Mutating a nanobody against a bacterial aspartyl/asparaginyl beta-hydroxylase domain-containing protein

Target sequence: MAGAGVNPAPFHDPARFPFVAELERHWQEIYAEFLAVQDALGDYVEAQLYDHGWQVFGLWNLPHREPLTEGVLRCPRTAALVEHLLPGHGAVAFSVLQPGARIKPHQGKAGPYLRCHLALEVPPGDCAIRVAAETRGWQEGRALVLDDRLEHEAWNLAAARRVVLLLDFIA

Starting nanobody, numbered sequentially along the chain: EVQLVESGGGQVETGGSLRLSCQASGSKLELYAFAWFRQRPGKEREFVATIGSNGGATTYGSSVKGRFTISRDNAKSTVYLQMNSLKPEDTAVYYCYAERLFFDSWGQGTQVTVSS

Predicted complex (target, then binder):
Amino acid sequence: MAGAGVNPAPFHDPARFPFVAELERHWQEIYAEFLAVQDALGDYVEAQLYDHGWQVFGLWNLPHREPLTEGVLRCPRTAALVEHLLPGHGAVAFSVLQPGARIKPHQGKAGPYLRCHLALEVPPGDCAIRVAAETRGWQEGRALVLDDRLEHEAWNLAAARRVVLLLDFIA
Amino acid sequence: EVQLVESGGGQVETGGSLRLSCQASGSKLELYAFAWFRQRPGKEREFVATIGSNGGATTYGSSVKGRFTISRDNAKSTVYLQMNSLKPEDTAVYYCYAERLFFDSWGQGTQVTVSS
């Protein structure tokens, strides 16, 4: 159970987190930096978690918020914004699901973090994430906040890729 | 998927030294950050040391800084914790930990016991 006053919920209302509105306000700058680094995407290393087509570009890794030097240097506005809004943030990465990609049901890292997805590209069609018994799609320029410690899966059965900025934070 | 197996635990006298090893298996292990955590009797698991993937930067918990050294050998897929000047309060189960972005892995732990 998270700390006092936090209900365990698959998805949280983004309005409860002041940083979200500011993150959304800058989504086009973030997207521009994604476009500048998209040729450096690589397959996510935990291959057992997905069928194919899950690609990432990292800015920070845990457990010590290790800056992934190329990511931070090549995405300086995104990096500065995240550090300003969320000095206690966890992992930060661009996460891409290619057409047909499926992330299998699993539970994420233990710990105090919730996960924010700021949507940068969302194709029309069947593209969604399930957390426990709840399923959501994304909207470009808008964020979801979810609890990835609960069982979750995601898919992109549409004809174009889905791109989010993924960041972990302590509520 | 990454699997972690610790070794090198055991009993040692106060002031002694031990070297823990963590054998990692999996692909692209050079991209992972590794850490040691420990769980002392009756306490929650606590951070001991970490070594990053990018440049091998290290950070230590305040109670072990200056006495413990974390290192990694990517060619052998092994992470080490050199523990010097051991004290009874260092008695704990020590866990190896690995993380890359969205997912983490834990070892089963190895017992270190420091006697007076």

Every structure and binding outcome here is a prediction from a modeled interface, and none has been measured.

1. The pair p.Thr50Ala/p.Thr59Tyr is predicted to destabilize the complex greatly. In the starting design, both CDR2 threonines rest against the target's His64, and Thr59 hydrogen-bonds to it. Alanine shrinks one side chain while tyrosine enlarges the other, which may spoil the fit. The variant cannot be placed reliably, so the starting design stays.

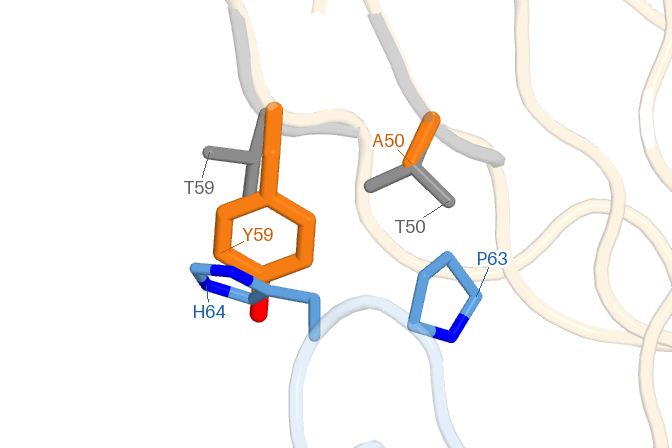
The p.Thr50Ala/p.Thr59Tyr variant overlaid on the earlier pose near Pro63 and His64, with old side chains gray, new ones orange and target residues blue. Each close-up shows one of several predicted models, with close polar atoms joined by dashes; a bond that most other predictions lack is treated as absent in the text.

2. A large predicted destabilization follows p.Asn54Ser/p.Phe103Val. Before mutation, Asn54 in CDR2 hydrogen-bonds to the target's Thr69, and Phe103 in CDR3 lies against the target's Glu46, Leu49 and His106. Both replacements are shorter and may fail to reach these partners, but no dependable model shows which matters more.

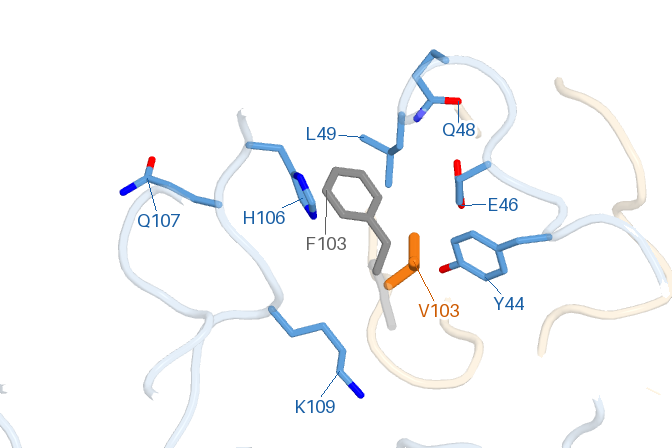
The p.Phe103Val mutation overlaid on the earlier pose, near the target's Glu46, Leu49 and His106.

3. On its own, p.Phe103Asn is predicted to destabilize the complex severely. The binding geometry becomes uncertain. Asparagine is small and polar, and probably cannot cover the target's Leu49 and His106 as the ring does. Together with the valine design, this suggests that the position needs a large nonpolar side chain.

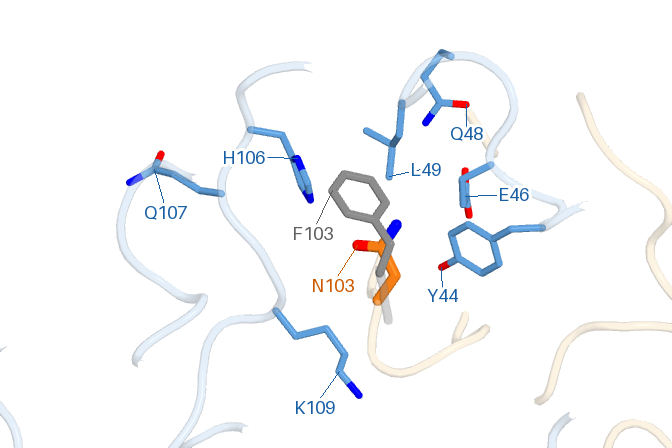
The p.Phe103Asn mutation overlaid on the earlier pose, beside the target's Glu46, Leu49 and His106.

4. The mutation p.Asn54Glu is predicted to stabilize the complex. Like asparagine, glutamate hydrogen-bonds to the target's Thr69 and keeps a backbone bond to its Glu66. It also settles against the target's Leu68 and Thr69 and bonds to the Thr69 backbone. Its extra length and ability to accept hydrogen bonds probably suit this junction of loop and helix. This becomes the best design so far, and Glu54 carries forward.

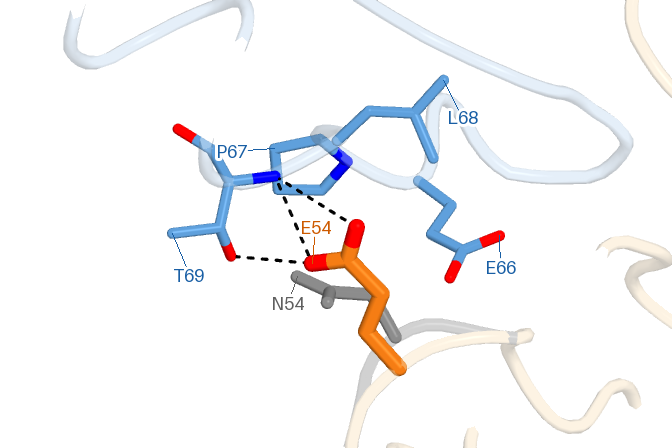
The p.Asn54Glu mutation with the target's Glu66, Leu68 and Thr69.

5. With p.Tyr97Phe/p.Phe102Leu, the complex is predicted to be strongly destabilized. In CDR3, Tyr97 meets the target's Pro63 in the starting model, while Phe102 nestles among the target's Tyr44, Trp54, Val56, Ala93, Arg115 and Leu166. Leucine is hydrophobic but may underfill this pocket. With no trustworthy pose, the loss of the Tyr97 hydroxyl cannot be excluded as a cause.

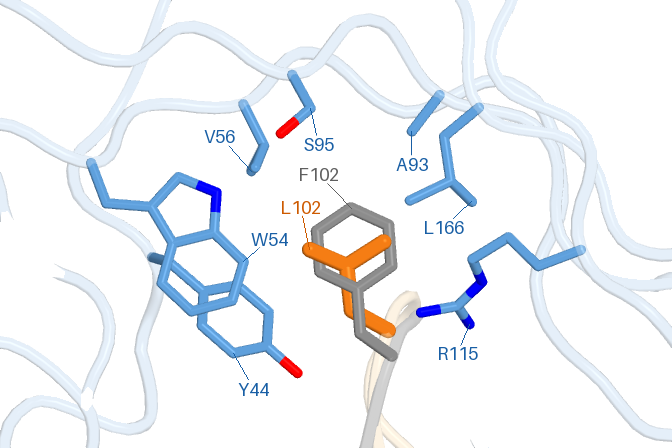
The p.Phe102Leu mutation with the target's Tyr44, Trp54, Val56 and Leu166.

6. The combination p.Glu99Phe/p.Phe102His is predicted to destabilize the complex sharply. In the best design so far, CDR3 residue Glu99 touches the target's Leu62 and forms a salt bridge with its Lys109, which phenylalanine cannot do. Histidine meanwhile offers a smaller, more polar ring to the largely nonpolar Phe102 pocket. Either mutation could explain why no convincing arrangement emerges.

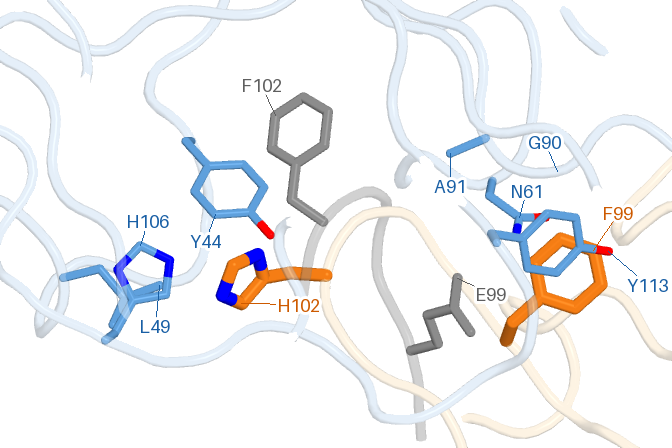
The p.Glu99Phe/p.Phe102His mutations with the target's Tyr44, Asn61 and His106.

7. For p.Glu54Arg/p.Leu101Asn, the prediction is a large destabilization. Arginine reverses the charge of the residue bonded to the target's Thr69. Asparagine puts a polar amide where Leu101, in CDR3, covers Val56, Gly58 and Ala93 on the target's strands. Both seem poor chemical matches, although the uncertain model cannot separate them.

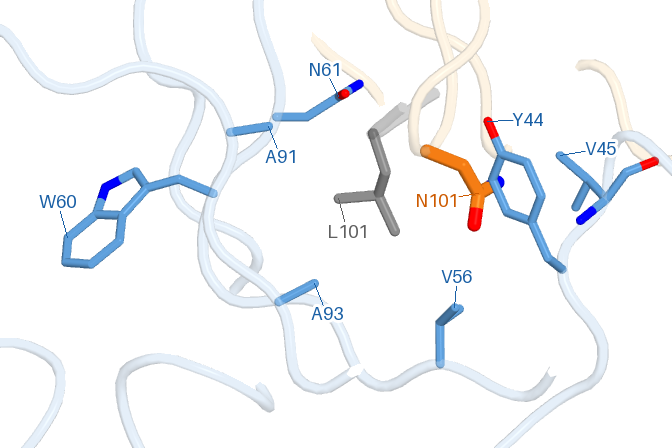
The p.Leu101Asn mutation overlaid on the earlier pose, near the target's Val56, Asn61 and Ala93.

8. Introducing p.Leu31His/p.Gly52Ser is predicted to destabilize the complex markedly. Leu31 in CDR1 only grazes the target's Val45 and Asn61, and Gly52 in CDR2 just brushes its Glu66. These faint contacts do not explain the result, and the variant has no reliable pose. The original residues may help shape the binder's loops.

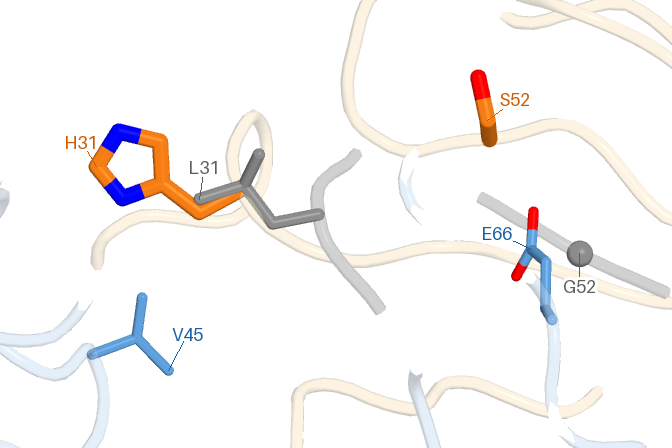
The p.Leu31His/p.Gly52Ser mutations with the target's Val45 and Glu66.

9. A severe destabilization is predicted for p.Asp104Tyr. Asp104, in CDR3, sits against the target's Lys109, where a small acidic side chain complements the positive charge. Tyrosine removes the negative charge and adds bulk, and either effect may be why the variant finds no clear placement.

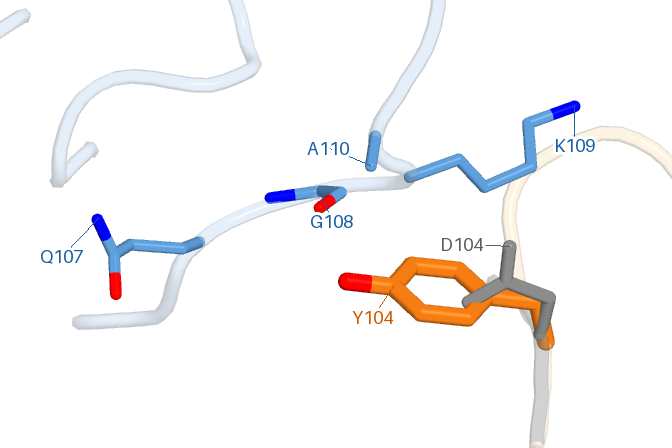
The p.Asp104Tyr mutation overlaid on the earlier pose, by the target's Gln107, Lys109 and Ala110.

10. The substitution p.Ser53Gly is predicted to destabilize the complex. Ser53 in CDR2 holds the target's Glu66 through both a backbone and a side-chain hydrogen bond. Glycine preserves only the backbone bond, so the missing hydroxyl is the likely cause. Ser53 is retained.

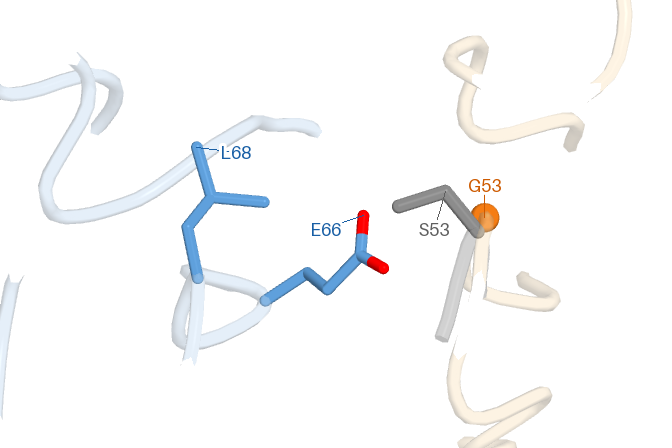
The p.Ser53Gly mutation with the target's Glu66 and Leu68.

11. Together, p.Thr59His/p.Arg100Tyr are predicted to stabilize the complex. His59 lies against the target's His64, as Thr59 does before it. In CDR3, Tyr100 keeps arginine's backbone bond to the target's Tyr44 and its contact with Val45, and also leans against Tyr44. The ring plausibly suits this nonpolar patch, but neither mutation is tested alone. Both join Glu54 in the best design so far.

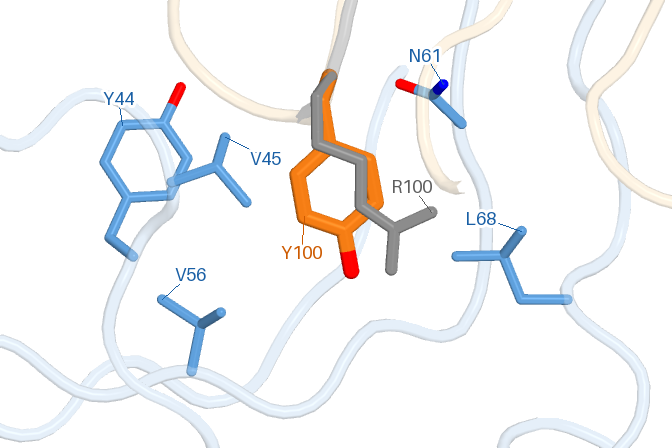
The p.Arg100Tyr mutation with the target's Tyr44 and Val45.

12. The pair p.Glu54Pro/p.Tyr100Ile is predicted to destabilize the complex substantially. Ile100 keeps the same target partners as tyrosine, whereas Pro54 makes no lasting contact. The binder's Ser53 also loses its bonds to the target's Glu66, and Phe103 parts from His106, although Glu99 gains a bond to the target's Leu62 backbone. Proline is rigid and lacks a backbone NH, so it may distort CDR2, but a contribution from isoleucine remains possible.

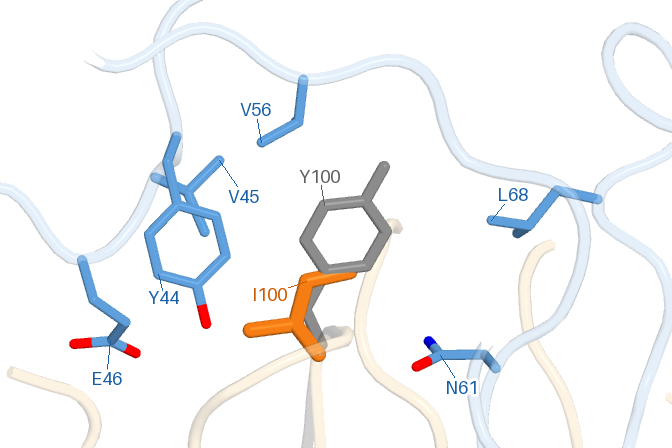
The p.Tyr100Ile mutation with the target's Tyr44 and Val45.

13. Under p.Tyr100Leu/p.Phe102Pro, the complex is predicted to be greatly destabilized. Both original CDR3 residues form backbone bonds to the target's Tyr44 and press their rings against it. The mutations remove those rings, and proline also constrains the backbone and is probably too small for the pocket at the target's Trp54. No credible pose is available to apportion the loss.

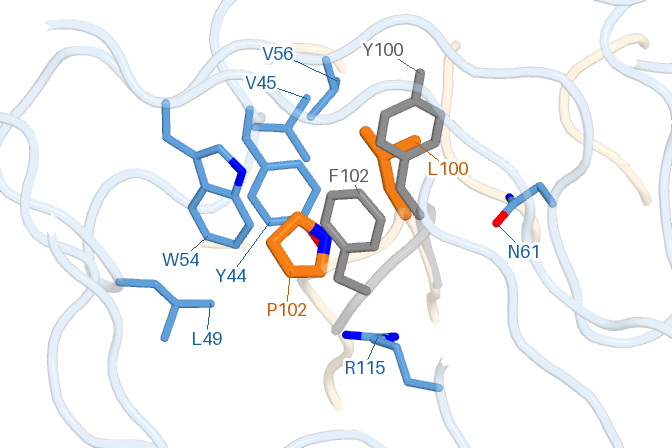
The p.Tyr100Leu/p.Phe102Pro variant overlaid on the earlier pose, near the target's Tyr44, Val45 and Trp54.

14. The prediction for p.Ser53Lys/p.Tyr100Ser is a pronounced destabilization. Lysine might seem a good partner for the target's Glu66, but it may be too long for the space that serine's hydroxyl occupies. Ser100 also offers little surface to the target's Tyr44 and Val45. The placement is unresolved, so both explanations are tentative.

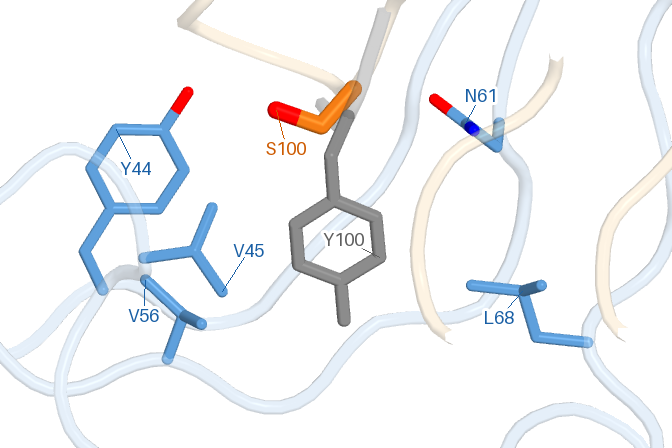
The p.Tyr100Ser mutation overlaid on the earlier pose, beside the target's Tyr44 and Val45.

15. Alone, p.Ser53Asp is predicted to destabilize the complex strongly. Aspartate loses serine's bonds to the target's Glu66 and only skims Pro67, Leu68 and Thr69. The binder's Glu54 in turn loses its backbone bond to Glu66, its contact with Leu68 and its bond to the Thr69 backbone. A new backbone bond between the binder's Leu31 and the target's Asn61 evidently does not compensate. Repulsion between Asp53 and Glu66 probably displaces CDR2.

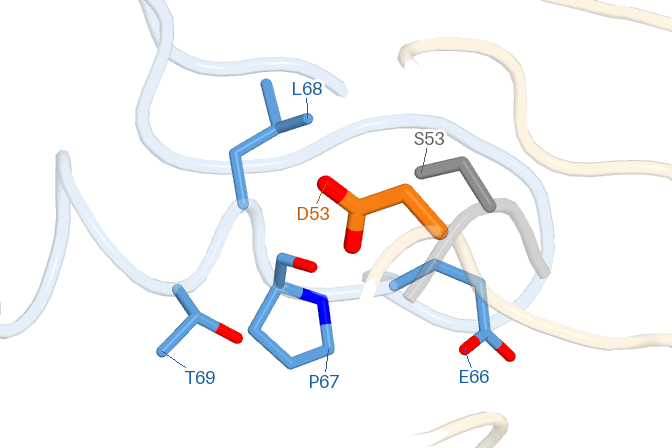
The p.Ser53Asp mutation with the target's Glu66, Pro67, Leu68 and Thr69.

16. The combination p.Ser53Lys/p.Phe102Thr is predicted to destabilize the complex severely. It removes the hydroxyl that bonds to the target's Glu66 and swaps the ring in the target's Trp54 pocket for a short polar group. Both sites may suffer, but the model is too uncertain to tell. The best design so far is unchanged.

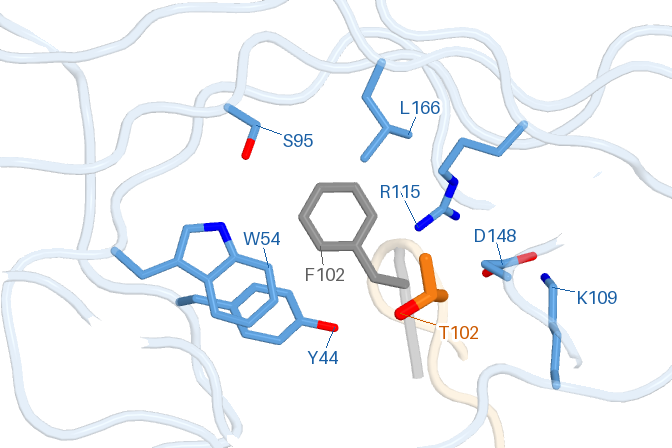
The p.Phe102Thr mutation with the target's Tyr44, Trp54, Arg115 and Leu166.

The best design overall carries p.Asn54Glu/p.Thr59His/p.Arg100Tyr. Its interface is modeled with confidence, and these mutations together are predicted to stabilize the complex greatly relative to the start.

Final sequence: EVQLVESGGGQVETGGSLRLSCQASGSKLELYAFAWFRQRPGKEREFVATIGSEGGATHYGSSVKGRFTISRDNAKSTVYLQMNSLKPEDTAVYYCYAEYLFFDSWGQGTQVTVSS

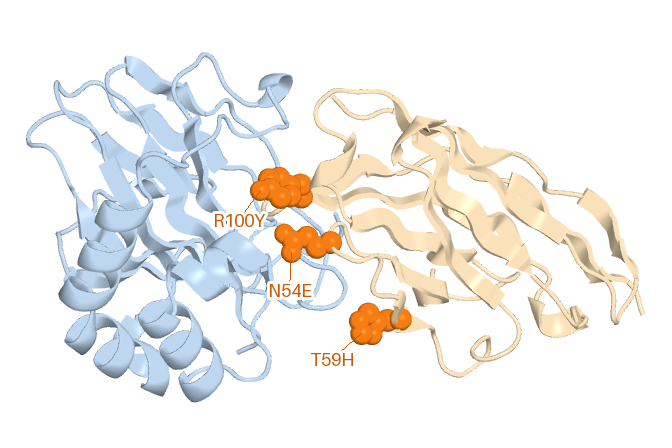
The whole final complex, with the target pale blue, the binder pale orange and side chains that differ from the start as orange spheres.

Against this target, the predictions favor a CDR3 with a nonpolar core whose backbone bonds to the target's Tyr44, Asn61 and Lys109. The binder's Leu101 covers the target's strands, Phe102 fills the pocket at Trp54, and Phe103 spans Leu49 and His106. Acidic residues at binder positions 99 and 104 face the target's Lys109. Support is most direct for Phe103 and Asp104, since the other positions are mutated only in pairs.

In CDR2, the predictions favor a small hydrogen-bond donor, Ser53, toward the target's Glu66 and a longer acceptor, Glu54, toward its Thr69. His59 beside the target's His64 and Tyr100 beside its Tyr44 are favored as a pair. The models argue against shrinking the binder's residues 101 to 103 or making them polar, removing the acids near the target's Lys109, and placing an acid at position 53. More tentatively, they disfavor lysine at 53, proline at 54 or 102, and mutating the lightly contacting Leu31 and Gly52 together.